The site on the transcriptional regulator MraZ from Coxiella burnetii poses a problem of mixed chemistry. Leucine and isoleucine side chains on its helices lie among glutamines, charged residues and proline-containing loops, so a binder must cover nonpolar surface without stranding the polar groups nearby. All structures and outcomes here are computed predictions, untested by experiment.

Target sequence: MFRGLNPIAVDAKGRIAIPARYREPIESEADGILVVTIDTEERCLLIYTHPQWEQIEQKLENLPSYHPASRRIQRLLIGHATEVELDRSGRILIPPVLREYAGLGSMVMLVGQGKKFELWGKSQWETAREDWLAEELPKGDDLPPELRSLSL

Starting minibinder: DDIREFIEYLLDELENEPGLSPDEREIIIMLIRILLRMLARRNRRRRRRHRRHRHHRRRAHRRRHHQ

In silico complex, binder last:
Amino acid sequence: MFRGLNPIAVDAKGRIAIPARYREPIESEADGILVVTIDTEERCLLIYTHPQWEQIEQKLENLPSYHPASRRIQRLLIGHATEVELDRSGRILIPPVLREYAGLGSMVMLVGQGKKFELWGKSQWETAREDWLAEELPKGDDLPPELRSLSL
Amino acid sequence: DDIREFIEYLLDELENEPGLSPDEREIIIMLIRILLRMLARRNRRRRRRHRRHRHHRRRAHRRRHHQ
């Protein structure tokens, strides 16, 4: 179960150090192997452990191939998928194509999201967070009934 | 169209497949979100008329909404 926000510097070769608290689960459950692919909803990367990625990849491969949308999803997710391995210093190399897709600069935000991570350019994460925080709240009629009694 | 048909296939799987693990459900939900976004982009640019077809669409599970 991965959680938390981690601002991380990207080194000159495009590597990031995985925070130490995540390394033991990654080593013990995935032999230090992660899979990096793209997110299609946001311009960020998704990072799975290898066993978790295998479950996703199996589901994608078993989708009905007669739907053109199925092939499009396969091209986007599987086509960008790249295995990366923790090195002795706990770093992984983010491929240049994926760094370009996500607009990664010298600072990134690694976001624990349960069984995966998201990896964002740090300024892009901060902008997105501000936008999410600035979204209008629903009107009282649109609130779930149990929330309408709150006077906030 | 094929995006809508694929969404309906995946929604049927969520509703009617009894052996889905929580992980499999999350994957199916992720796929549905991707497809809904593809559909929204296409519809927003090409088809601005909002046609409701109808009532016979009820079947199925739906969408939640959700939102």
């Amino acid at each position: 179960m991965f959680r938390g926000l981690n601002p991380i510097a990207v080194d000159a070769k495009g590597r990031i150090a995985i925070p130490a608290r995540y390394r033991e689960p990654i080593e013990s459950e995935a032999d230090g192997i992660l899979v990096v692919t793209i997110d299609t909803e946001e311009r960020c990367l998704l990072i799975y452990t290898h066993p978790q990625w295998e479950q996703i990849e199996q589901k994608l491969e078993n989708l009905p191939s007669y739907h053109p949308a199925s092939r499009r999803i396969q091209r986007l997710l599987i086509g960008h998928a790249t295995e990366v391995e923790l090195d002795r210093s706990g770093r992984i190399l983010i491929p240049p194509v994926l760094r370009e897709y996500a607009g990664l600069g010298s600072m990134v935000m690694l976001v624990g999201q349960g069984k995966k991570f998201e990896l964002w350019g740090k300024s892009q994460w901060e902008t997105a967070r501000e936008d999410w925080l600035a979204e209008e709240l629903p009107k009282g009629d649109d609130l779930p009934p149990e929330l309408r009694s709150l006077s906030l | 169209d094929d995006i809508r048909e694929f969404i309906e296939y995946l929604l049927d799987e969520l509703e009617n497949e009894p052996g889905l693990s929580p992980d499999e459900r999350e994957i199916i939900i992720m796929l549905i979100r991707i497809l809904l976004r593809m559909l929204a982009r296409r519809n927003r640019r090409r088809r601005r008329r909002h046609r409701r077809h109808r009532h016979h669409r009820r079947r199925a599970h739906r969408r939640r909404h959700h939102q």

The 67-residue starting design has no reliably modelled position on the target. Each candidate carries mutations in the binder and is compared with its parent, the best design up to that point.

## Candidate 1: L10I and R41N

Swapped into the parent, L10I in helix 1 and R41N in helix 2 impair predicted binding. One adds β-branching and the other removes a positive charge, but neither design docks convincingly, so contacts offer no explanation. Both mutations are dropped.

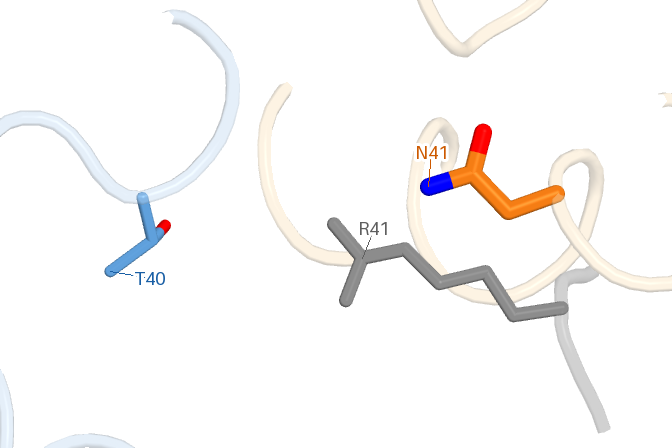
R41N near target T40, with the old side chain gray, the new one orange and target residues blue. The close-ups each come from a single predicted structure, whose polar contacts are dashed; the text counts only contacts that most of the models share.

## Candidate 2: L10E

The binder with L10E is predicted to underperform the parent. Its placement remains uncertain. A charge may disturb a nonpolar part of helix 1, though no contact supports this inference. L10 stays.

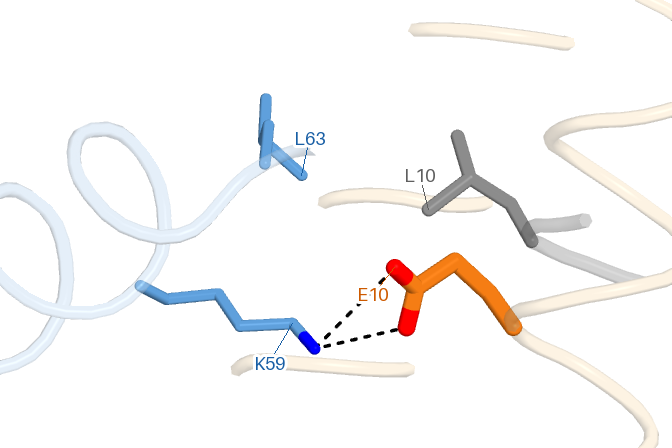
L10E with target K59 and L63.

## Candidate 3: R37W

Introducing R37W in helix 2 gives essentially no shift in predicted binding. The arginine has no dependable contacts in the parent, while the tryptophan rests against target T40 and hydrogen-bonds to its backbone. These contacts bring no clear advantage, and R37 stays.

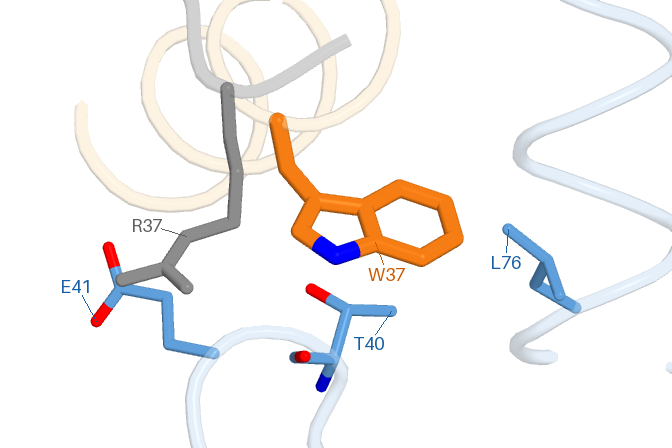
R37W with target T40, E41 and L76.

## Candidate 4: D23S

Placed in helix 2, D23S does not appreciably alter predicted binding. A small hydroxyl replaces the carboxylate, but the binder still finds no definite position, so little can be learned about this residue. The parent is retained.

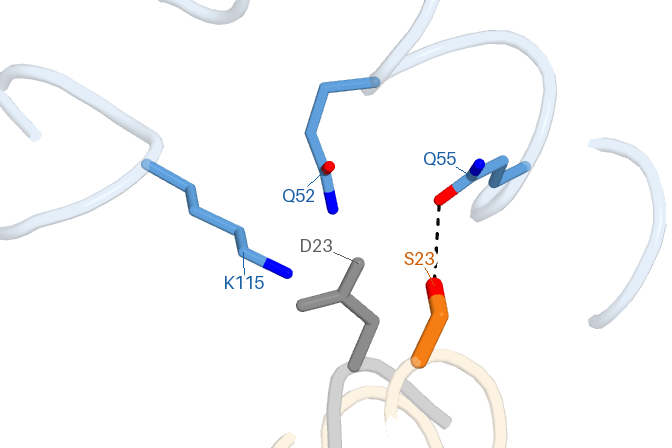
D23S with target Q52, Q55 and K115.

## Candidate 5: F6E

The binder with F6E is expected to bind less well than the parent. A charge replaces an aromatic ring in helix 1, and with neither complex reliably modelled, the cause is unresolved. The mutation is discarded.

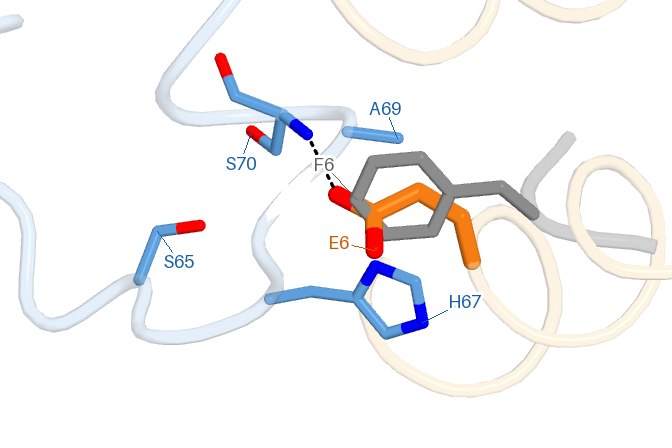
F6E with target S65, H67, A69 and S70, the old binder laid onto the new pose.

## Candidate 6: F6L

Introducing F6L produces a large improvement in predicted binding. The binder now docks in a defined way, with L6 against target P64, H67, A69 and S70, where a loop leads into a helix. Leucine plausibly suits this spot because it is nonpolar, unlike glutamate, and more compact than phenylalanine. This candidate becomes the parent.

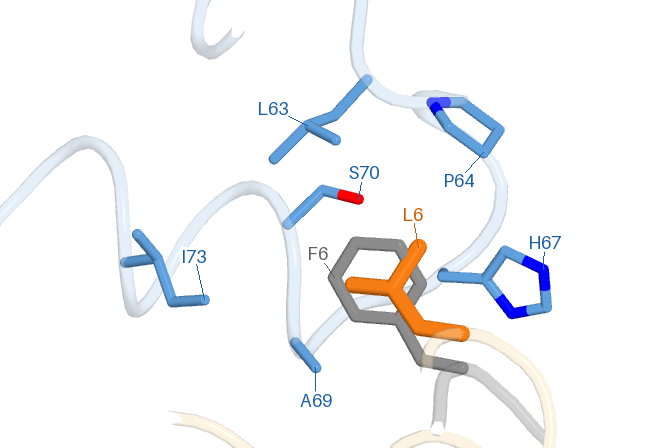
F6L with target L63, P64, H67, A69, S70 and I73.

## Candidate 7: I27F and R37M

Swapped into helix 2, I27F and R37M severely impair predicted binding. In the parent, I27 nestles against Q55, I56 and K59 on a target helix, and R37 lies against target E41. The candidate loses its defined placement. The ring may crowd the helix, or methionine may be a poor neighbour for the acid, but the effects cannot be separated. Neither mutation is kept.

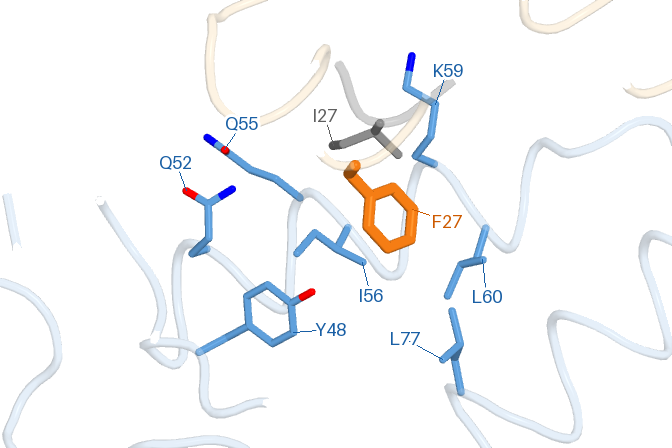
I27F with target Y48, Q52, Q55, I56, K59, L60 and L77.

## Candidate 8: D23N

The binder with D23N is predicted to outbind the parent. The aspartate forms a salt bridge with target K115, whereas the asparagine hydrogen-bonds to target Q52, Q55 and K115. An amide both donates and accepts hydrogen bonds, which probably suits this polar cluster better than a carboxylate does. D23N is carried forward.

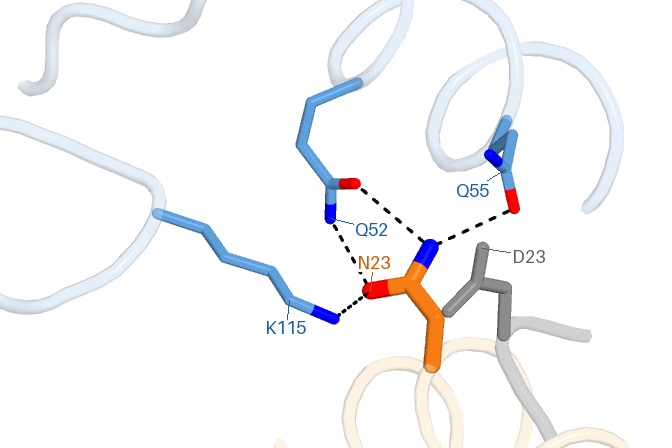
D23N with target Q52, Q55 and K115.

## Candidate 9: I28T

Introducing I28T in helix 2 leaves predicted binding about the same. Isoleucine leans on target K59, while the smaller, more polar threonine only grazes it. That contact appears to contribute little, and the parent stands.

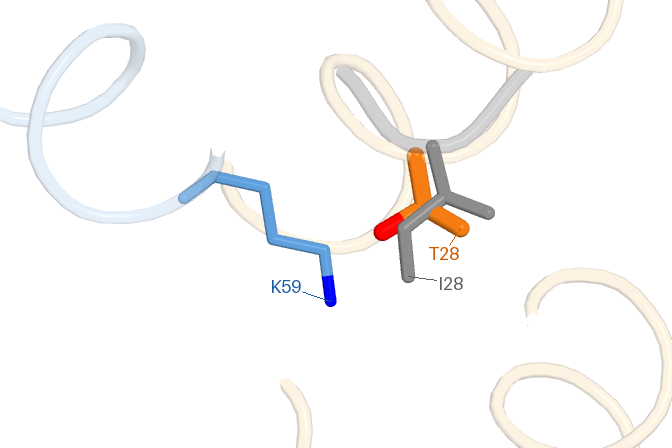
I28T with target K59.

## Candidate 10: D2E and L31I

Swapped into the parent, D2E in helix 1 and L31I in helix 2 boost predicted binding. D2 touches target P68 and hydrogen-bonds to the backbone of A69. The longer E2 keeps that bond, lies along target H67, P68 and A69, and adds a hydrogen bond from its own backbone to H67.

L31 meets only target L60, whereas I31 also reaches K59 and L63, covering more nonpolar surface. Binder E5 meanwhile loses its packing against target H67. Either mutation could account for the gain, and both are carried forward.

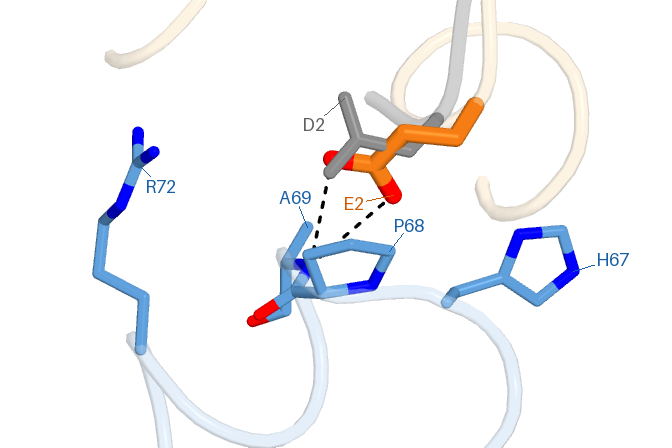
D2E with target H67, P68, A69 and R72.

## Candidate 11: N23A

The binder with N23A falls far below the parent in predicted binding. The hydrogen bonds to target Q52, Q55 and K115 vanish, and the methyl group only brushes Q55. Elsewhere, binder M30 gains contact with target I56, while binder E2 loses its backbone bond to target H67. Leaving the polar cluster without a partner is the likely cost. N23 stays.

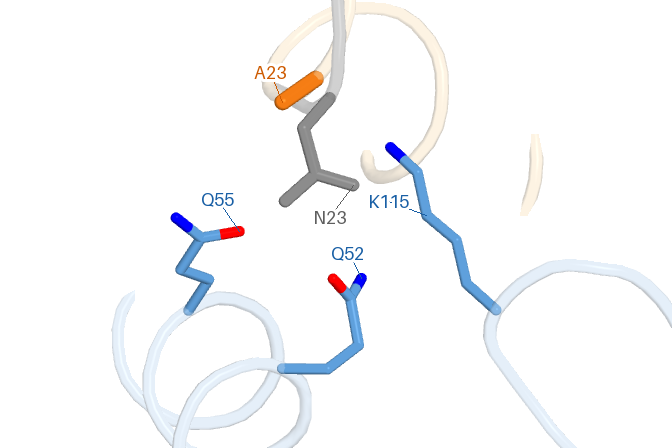
N23A with target Q52, Q55 and K115.

## Candidate 12: E5D and I27L

Introducing E5D and I27L causes a steep decline in predicted binding, and the binder no longer docks reliably. In the parent, E5 makes only marginal contact with target H67, while I27 fits against target Q55, I56 and K59. This suggests that isoleucine's shape matters, although aspartate could also destabilize helix 1. Both mutations are rejected.

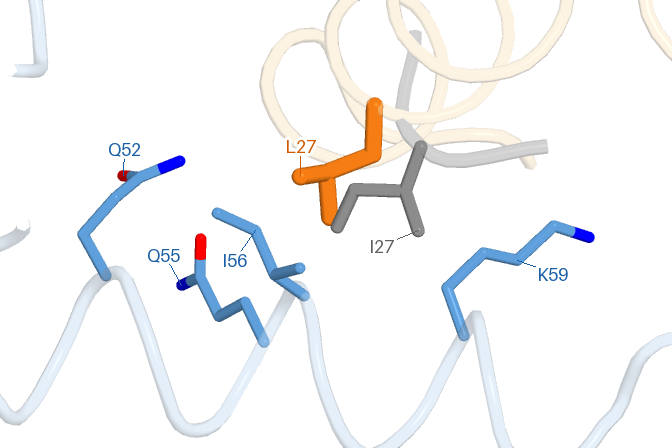
I27L with target Q52, Q55, I56 and K59.

## Candidate 13: Y9Q

Placed in helix 1, Y9Q has little effect on predicted binding. Tyrosine rests on target P64, while glutamine instead hydrogen-bonds to target Y66 and H67. Binder L6 also loses contact with target A69 and S70, so the new bonds may merely offset lost packing. Y9 is retained.

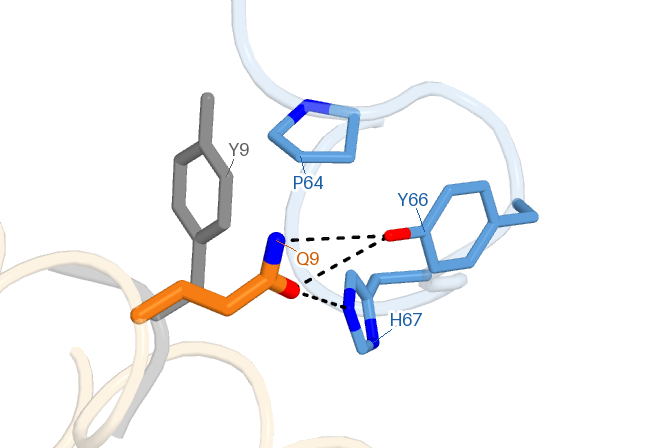
Y9Q with target P64, Y66 and H67.

## Candidate 14: I31W and I34Y

The binder with I31W and I34Y is predicted to underperform the parent by a wide margin. In the parent's helix 2, I31 contacts target K59, L60 and L63, and I34 contacts target I73. With both rings present, no dependable placement remains. Excess bulk is a plausible cause, though neither mutation is tested alone. Both isoleucines stay.

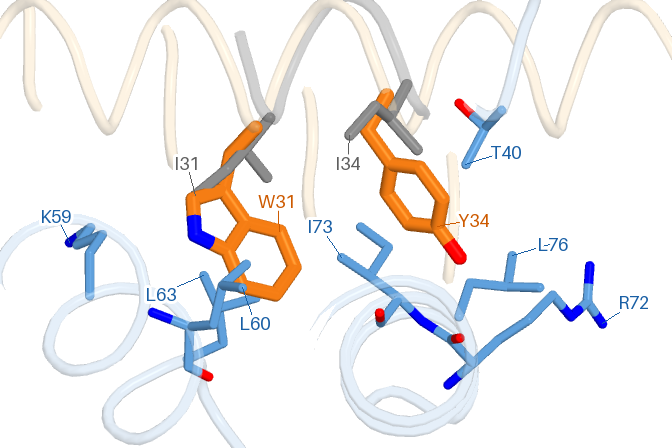
I31W and I34Y, laid onto the parent's pose, with target T40, K59, L60, L63, R72, I73 and L76.

## Candidate 15: Y9F

Introducing Y9F yields no real shift in predicted binding. Phenylalanine sits on target P64 just as tyrosine does, suggesting that the hydroxyl is dispensable. The parent is unchanged.

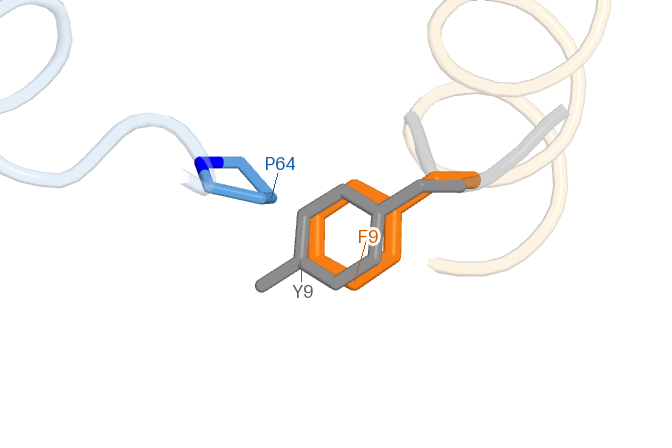
Y9F with target P64.

## Candidate 16: E2M

Swapped into the parent, E2M weakens predicted binding. Methionine keeps contact with target P68 but loses the packing and hydrogen bonds at H67 and A69. Both aspartate and glutamate bond to the A69 backbone, so a carboxylate seems better suited to the start of this target helix. E2 stays.

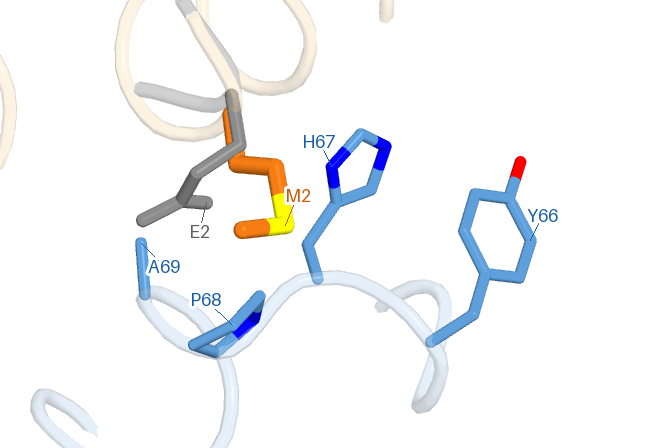
E2M with target Y66, H67, P68 and A69.

## The resulting design

Candidate 10 is the best overall, combining D2E, F6L, D23N and L31I. It is predicted to bind far better than the starting design, with a confidently modelled interface.

Final sequence: DEIRELIEYLLDELENEPGLSPNEREIIIMIIRILLRMLARRNRRRRRRHRRHRHHRRRAHRRRHHQ

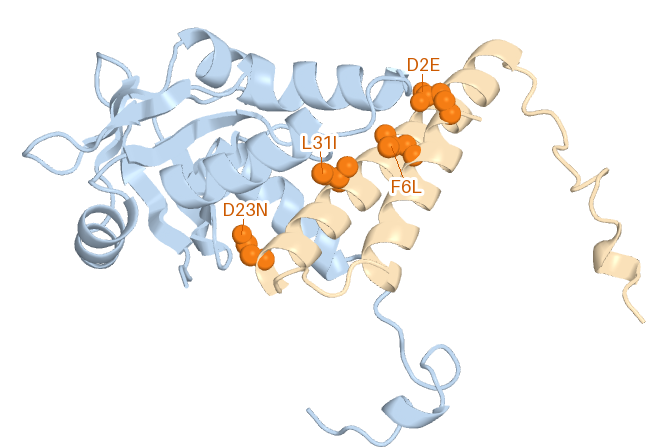
The final complex, with the target pale blue, the binder pale orange and side chains that differ from the start as orange spheres.

## What the target favors

On binder helix 1, the predictions favor leucine at position 6, against target P64, H67, A69 and S70, over an aromatic or acidic residue. Position 2 favors glutamate over methionine beside the target A69 backbone. On helix 2, position 23 favors an amide for target Q52, Q55 and K115, and alanine there is especially costly.

The modelled nonpolar core sets binder I27 and I31 against the target stretch from Q55 to L63, and binder I34, L35 and M38 against target I73. Aromatic replacements at 27, 31 and 34, and even leucine at 27, look best avoided, although that evidence comes from paired mutations. Salt bridges complete the modelled interface, joining binder E13, E26 and R37 to target K59, K115 and E41, respectively. Positions 9 and 28 appear tolerant, accepting smaller or more polar side chains with little predicted change.